Nanobody recognition of a loop and strand surface on a DUF3592 protein

A loop tyrosine, offering an aromatic face for packing, was the most distinctive residue of the site examined on the target, a DUF3592 domain-containing protein from Hymenobacteraceae. The binder was a nanobody. All structures and binding outcomes described here were predicted by computation, and none was measured.

Target sequence: MKKRYLFKIAGIEFTTYRLIMTVFFSAVTIWGVKNYLYKEKAFEDSGETTGTVTYLQNSKGVRVSLYPYIRYEYQVYGQKFKGSQKSEEELNPKIGDCIKITYSITDPNVSKINFSAGIVKCE

Starting nanobody: QVQLQESGGGLVQAGGSLRLSCAASGTSFIVVGSGWYRQAPGKERELVASIVRAGSTQYADSVKGRFTISRDNAKNTVYLQMNSLKPEDTAVYYCAVIVLLRTPDREIESYWGQGTQVTVSS

Residues were numbered sequentially along each chain, without an antibody scheme. On the target, Tyr77 was accompanied by the strand residues Gln79 and Phe81, a loop running from Ile105 to Asn109, and the acidic Asp45. The binder initially touched the tyrosine with Val32 of CDR1 and Ile98 of CDR3. Its CDR2 spanned the strand and the end of the loop, while CDR3 also reached the aspartate. Each candidate carried swaps in the parent, meaning the best binder design up to that point.

(1) Upon swapping Gly33 to Met and Leu101 to Arg, the complex was predicted to form more readily. In CDR1, glycine had only grazed target Tyr77, whereas methionine lay against Tyr77, Gln79 and Phe81. Binder Leu47 also gained contact with target Gln79, although Ser56 lost its backbone hydrogen bond there. Position 101 made no lasting contact in either form, so space filling by methionine was the likelier cause, though it was not isolated. This candidate became the parent.

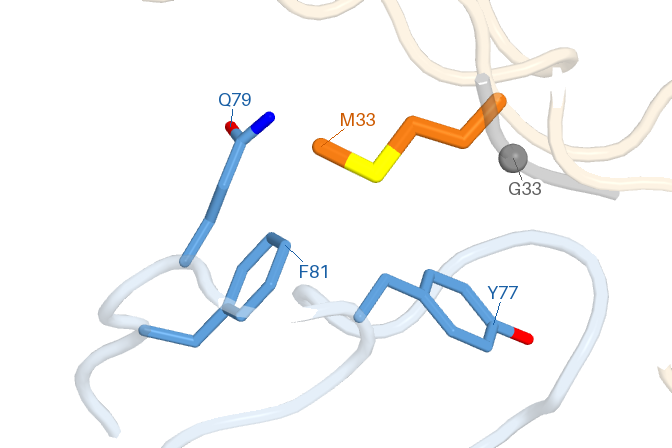
Gly33 to Met beside target Tyr77, Gln79 and Phe81, with the old side chain gray, the new one orange and target residues blue. These views use one predicted model apiece and draw its polar contacts as dashes; the description keeps to bonds found in a majority of the models.

(2) With Val32 to Gln, Val52 to Thr, Ile98 to Met and Arg106 to Asn, predicted affinity fell sharply. No reliable pose emerged. In the parent, Val32 had packed against target Tyr77, Ile105 and Thr106, and Val52 against target Phe81 and Pro108. Making both valines polar may have undermined this largely nonpolar packing.

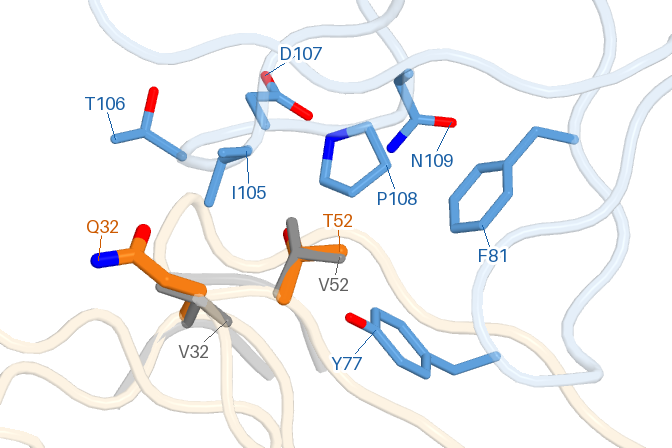
Val52 to Thr and Val32 to Gln, with target Tyr77, Phe81, Ile105 and Pro108.

(3) Checked in silico, Ile30 to Gln, Val52 to Asn, Ala54 to His and Ser56 to Tyr looked like a major downgrade. The binder could not be placed with confidence. Its small Ala54 and Ser56 had met target Asp107 and Asn109, respectively, so rings there may have crowded CDR2 just as position 52 lost its hydrophobic character.

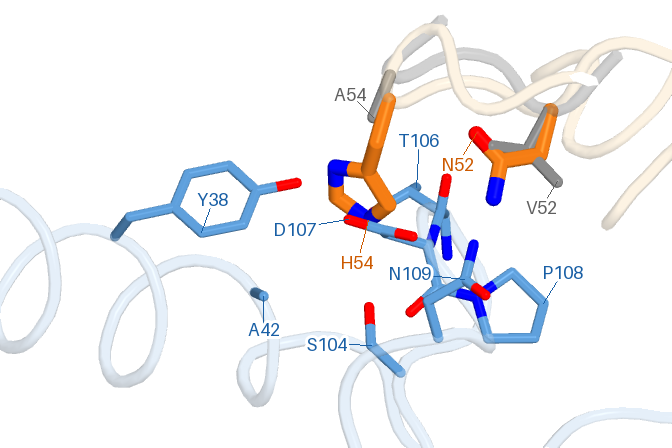
Val52 to Asn and Ala54 to His, laid onto the parent's pose near target Asp107, Pro108 and Asn109.

(4) It seemed that Val52 to Ile and Arg102 to Gly left predicted affinity about where it was. Isoleucine kept the contact with target Phe81 but not Pro108, glycine removed a salt bridge to target Asp45, and binder Met33 left target Gln79. The contacts did not explain why these losses cost so little. The parent was retained.

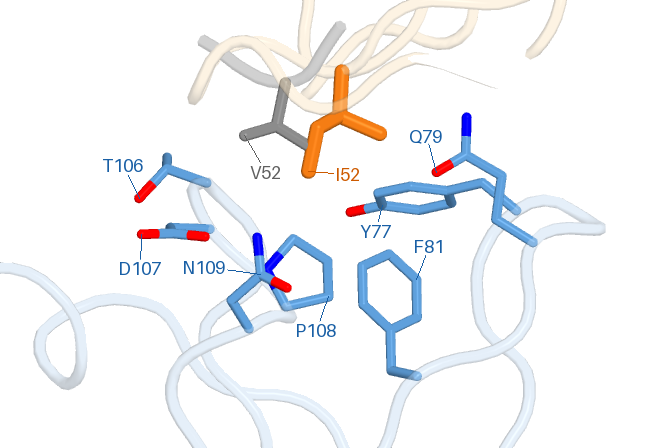
Val52 to Ile among target Tyr77, Gln79, Phe81 and Pro108.

(5) Upon swapping Ile30 to Leu, Ser50 to Gly, Val52 to Tyr and Ser56 to Leu, the modelled complex formed far less readily. Its geometry was uncertain. The serines had hydrogen bonded to target Gln79 and Asn109, and neither replacement offered a polar side chain. Tyrosine may also have been too large for the space beside target Phe81.

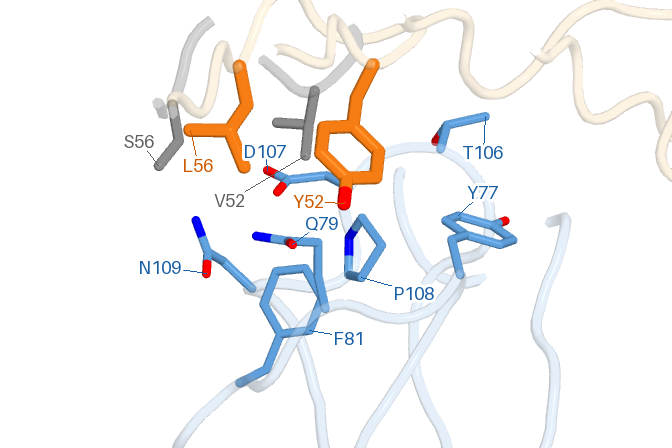
Val52 to Tyr and Ser56 to Leu, with target Gln79, Phe81, Pro108 and Asn109.

(6) With Ile30 to Val and Arg102 to His, computed affinity fell. Position 30 lost a marginal touch on target Thr106, and histidine, shorter and mostly uncharged, did not reproduce the salt bridge to target Asp45. Candidate 4 had lost that bridge without a net penalty, so it offered an incomplete explanation.

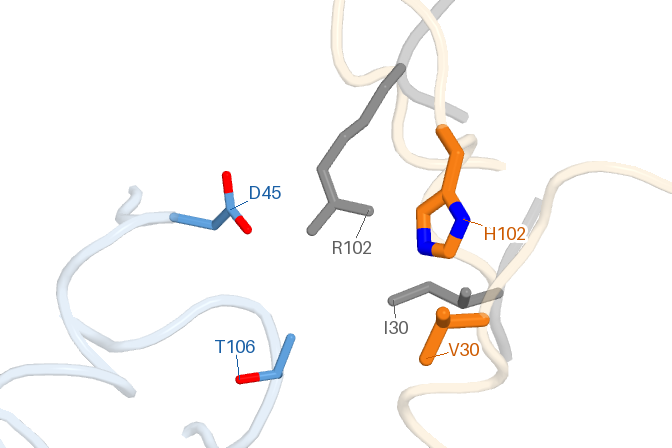
Arg102 to His and Ile30 to Val, with target Asp45 and Thr106.

(7) Checked in silico, Val52 to Ile and Ser56 to Asn looked like an upgrade. Isoleucine packed on both target aromatics, Tyr77 and Phe81, while asparagine kept the hydrogen bond to target Asn109 and regained the backbone bond to Gln79. Binder Arg106 gained packing on target Asp45, although Met33 and Leu47 left target Gln79 and Gln58 lost its bond to the target's Lys80 backbone. Since Ile52 had brought no net gain in candidate 4, Asn56 or the pairing probably mattered. Both swaps were carried forward.

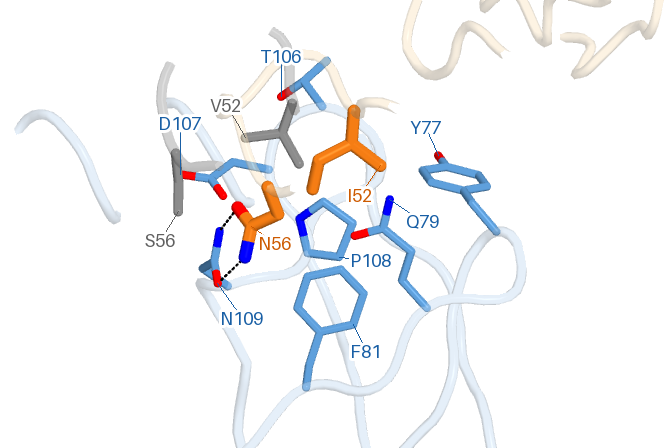
Val52 to Ile and Ser56 to Asn, with target Tyr77, Gln79, Phe81 and Asn109.

(8) It appeared that Ile51 to Gln, Ile52 to His, Asn56 to Gln and Thr57 to Gln left predicted affinity much lower. No dependable arrangement was found. Positions 51 and 57 had scarcely reached target Gln79, so suspicion fell more on placing polar histidine against the target's aromatics and lengthening the amide at 56.

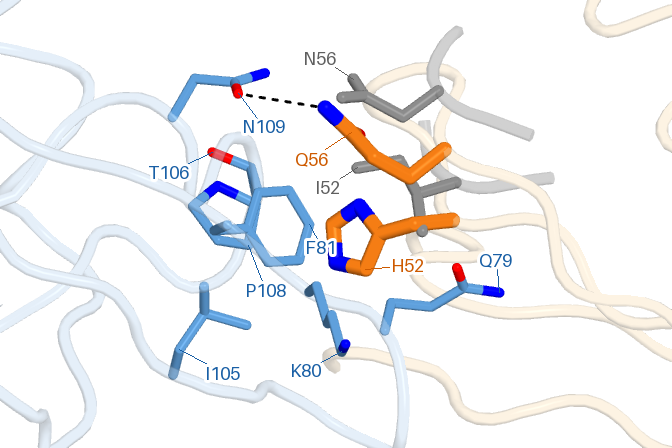
Ile52 to His and Asn56 to Gln, with target Gln79, Phe81 and Asn109.

(9) Upon swapping Ile52 to Leu, Ala54 to Asn, Asn56 to Ser and Leu100 to Ser, the complex was predicted to form far less readily. The pose was unresolved. Three CDR2 contact residues changed together, and CDR3 gave up a leucine that had rested on target Asp45 and Ile105, so both loops may have contributed.

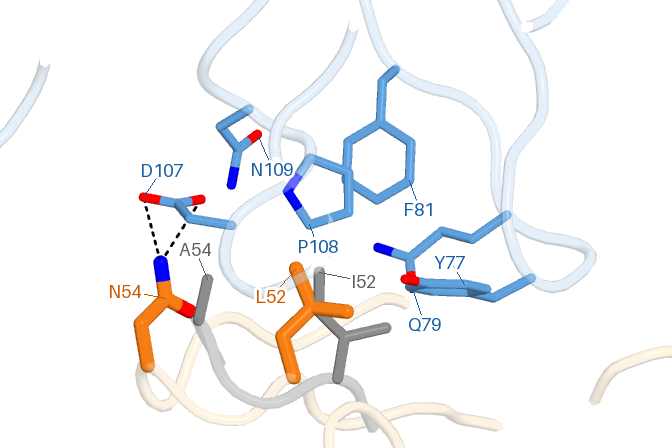
Ile52 to Leu and Ala54 to Asn, with target Tyr77, Phe81 and Asp107.

(10) With Asn56 to Ser and Ile98 to Leu, predicted affinity dropped steeply. Serine still bonded to target Asn109 but lost the backbone bond to Gln79, while leucine, like isoleucine, packed on target Tyr77. Looser anchoring of CDR2 was plausible, but these modest changes hardly accounted for so large a loss.

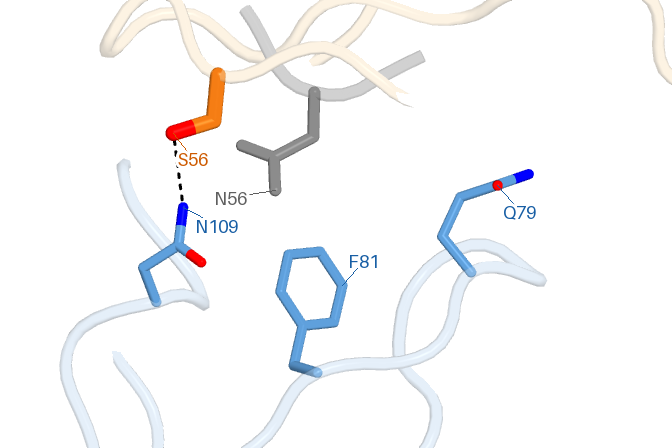
Asn56 to Ser beside target Gln79, Phe81 and Asn109.

(11) Assessed computationally, Val32 to Leu and Ser50 to Tyr looked like a severe downgrade. Leucine exchanged contact with target Tyr77 for Ile105. Tyrosine kept the bond to target Gln79, packed against it and bonded to the Tyr77 backbone, while binder Arg53 reached target Thr106. However, binder Asn56 lost both hydrogen bonds and Gln58 its packing, suggesting that the bulky ring made its contacts by displacing neighbours.

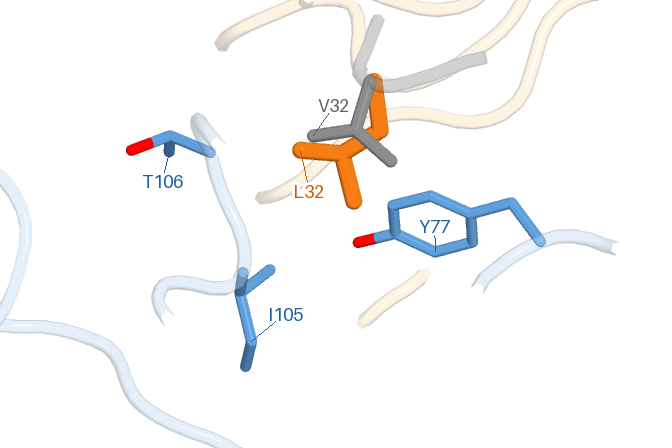
Val32 to Leu beside target Tyr77, Ile105 and Thr106.

(12) It seemed that Ser50 to Asp and Arg106 to Glu left modelled affinity lower. Aspartate preserved the hydrogen bond to target Gln79. Glutamate, however, replaced a salt bridge to target Asp45 with a nearby negative charge, making repulsion the more likely cause.

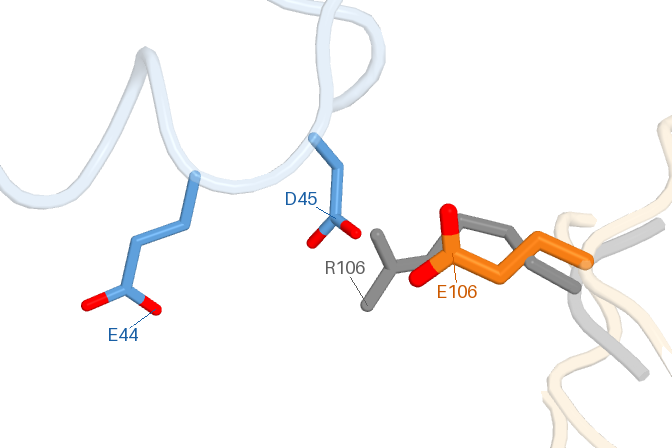
Arg106 to Glu near target Glu44 and Asp45.

(13) Upon swapping Ala54 to Asn and Asn56 to Tyr, the computed complex formed much less readily. No convincing placement resulted. Alanine had fitted against target Asp107, and asparagine had linked target Gln79 and Asn109. As in candidate 3, this part of CDR2 may have lacked room for larger side chains.

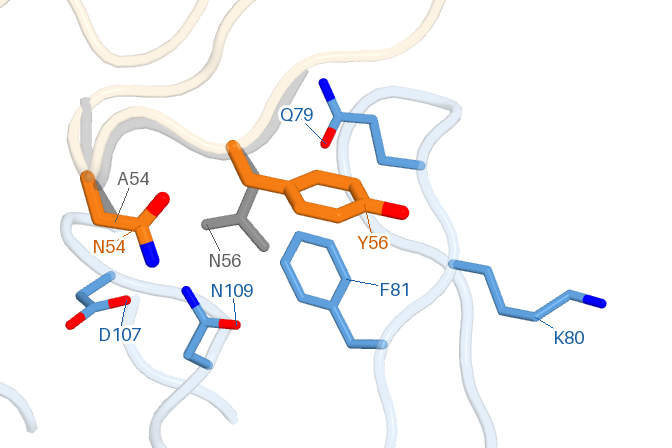
Ala54 to Asn and Asn56 to Tyr, laid onto the parent's pose near target Gln79, Asp107 and Asn109.

(14) With Ile52 to Thr, Asn56 to Ser, Gln58 to Asn and Thr103 to Ser, expected affinity fell greatly. Threonine at 52 touched target Pro108 instead of the aromatics, position 56 lost both hydrogen bonds, and the shorter Asn58 hardly reached target Gln79. Position 103 stayed out of contact. Binder Met33 regained target Gln79, but Leu100 left target Ile105, consistent with a broadly loosened interface.

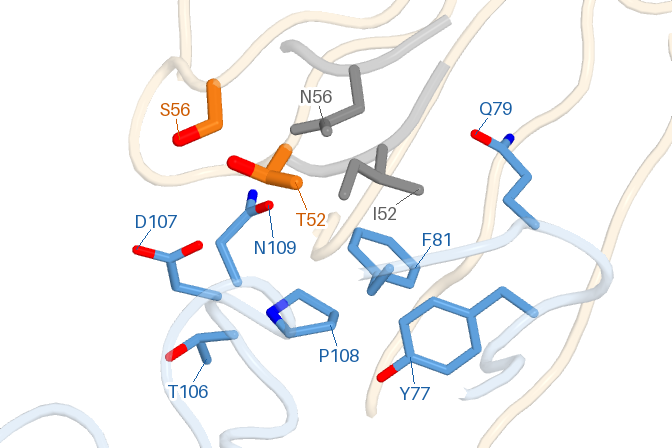
Ile52 to Thr and Asn56 to Ser, with target Tyr77, Phe81, Pro108 and Asn109.

(15) Checked in silico, Ser50 to Lys and Ile51 to Phe looked like a large downgrade. The binding geometry remained undefined. Serine had bonded to target Gln79, which isoleucine only brushed. The larger replacements may have crowded the target strand or disturbed the nanobody's own packing.

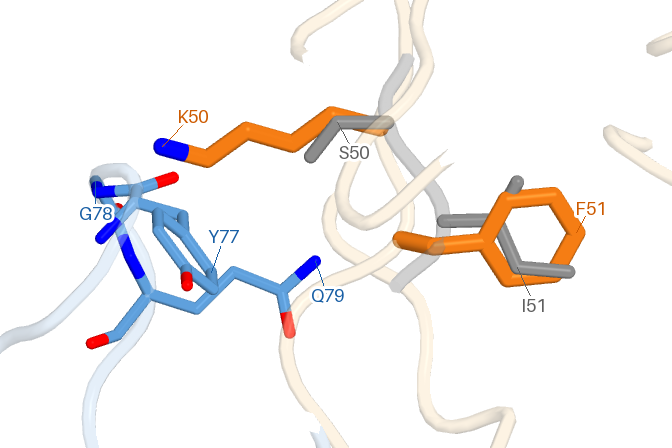
Ser50 to Lys and Ile51 to Phe, laid onto the parent's pose near target Tyr77, Gly78 and Gln79.

(16) It appeared that Gln58 to Leu, Glu107 to Pro, Ile108 to Leu and Glu109 to Tyr left predicted affinity higher. Leu58 packed on target Gln79 as glutamine had, Leu108 touched target Ile105 more lightly than before, and binder positions 107 and 109 made no steady contact. The contacts thus did not explain the gain. Proline may have stiffened CDR3, or removing two acids may have eased the approach to target Asp45. All four swaps entered the parent.

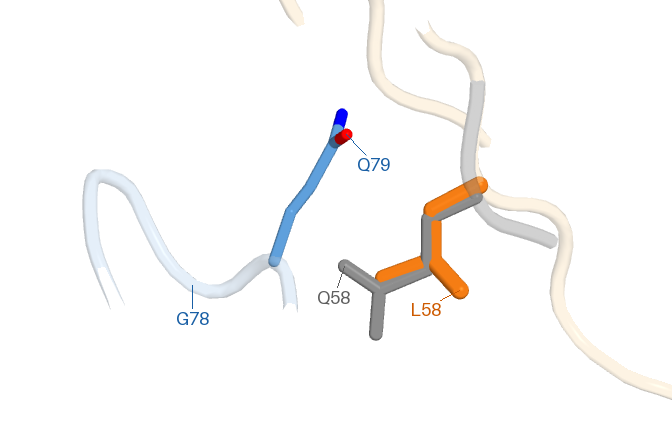
Gln58 to Leu beside target Gly78 and Gln79.

(17) Upon swapping Met33 to Asn, Asn56 to Thr, Thr57 to Ile and Leu58 to Asn, the complex was expected to form far less readily. No trustworthy pose was obtained. Short amides probably substituted poorly for methionine on target Tyr77 and leucine on target Gln79, and threonine may have disrupted the hydrogen bonds at 56.

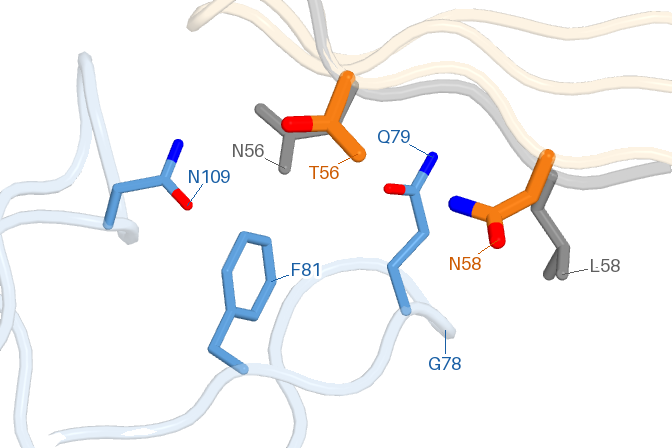
Leu58 to Asn and Asn56 to Thr, laid onto the parent's pose near target Gln79, Phe81 and Asn109.

(18) With Ser34 to Met and Asn56 to Ser, predicted affinity fell sharply. Serine at 56 kept the bonds to target Gln79 and Asn109, and position 34 had no lasting target contact before or after, so the contacts gave no explanation. Methionine may have strained the binder internally, or asparagine may have fitted better than serine, as candidate 10 had suggested.

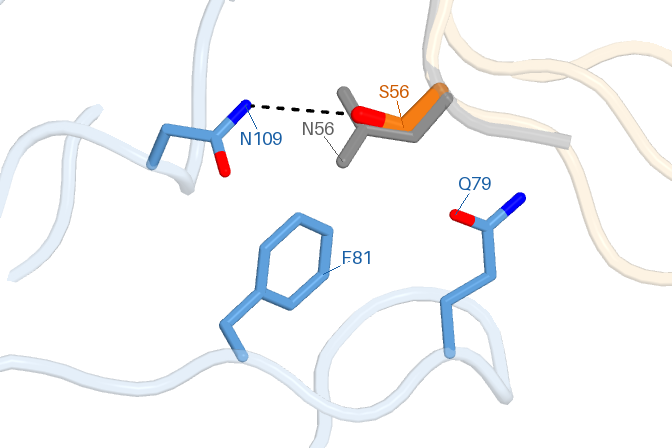
Asn56 to Ser with target Gln79, Phe81 and Asn109.

Candidate 16 was the best design overall, combining its swaps with those of candidates 1 and 7. It was predicted to bind far better than the starting nanobody, although its interface was modelled with only moderate confidence.

Final nanobody: QVQLQESGGGLVQAGGSLRLSCAASGTSFIVVMSGWYRQAPGKERELVASIIRAGNTLYADSVKGRFTISRDNAKNTVYLQMNSLKPEDTAVYYCAVIVLRRTPDRPLYSYWGQGTQVTVSS

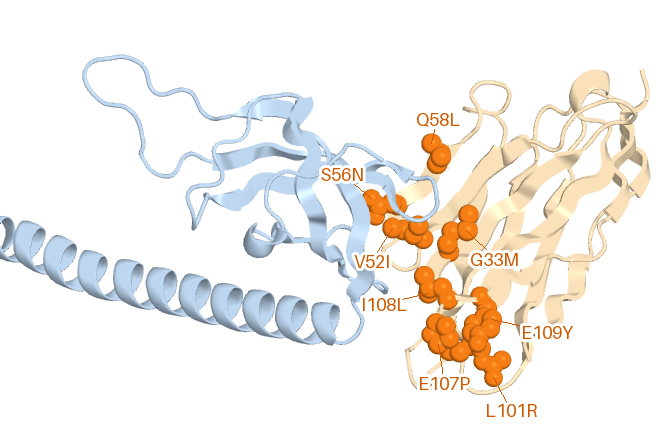
The final complex, with the target pale blue, the binder pale orange and side chains that differ from the start as orange spheres.

The predictions favored a binder that surrounded target Tyr77 with medium-sized hydrophobic side chains, namely Val32, Met33, Ile52 and Ile98, with Ile52 also covering target Phe81. Beside this patch they favored compact hydrogen-bonding residues, with Ser50 meeting target Gln79 and Asn56 linking Gln79 and Asn109. A small Ala54 against target Asp107, Leu58 against target Gln79 and Leu100 against target Asp45 and Ile105 supplied further packing. No salt bridge to Asp45 featured in the final interface, but an acid facing it appeared unfavorable. Because swaps always came in groups, these preferences remained inferences. The changes most consistently disfavored were polar residues at binder position 52 and bulky ones at 50, 54 or 56.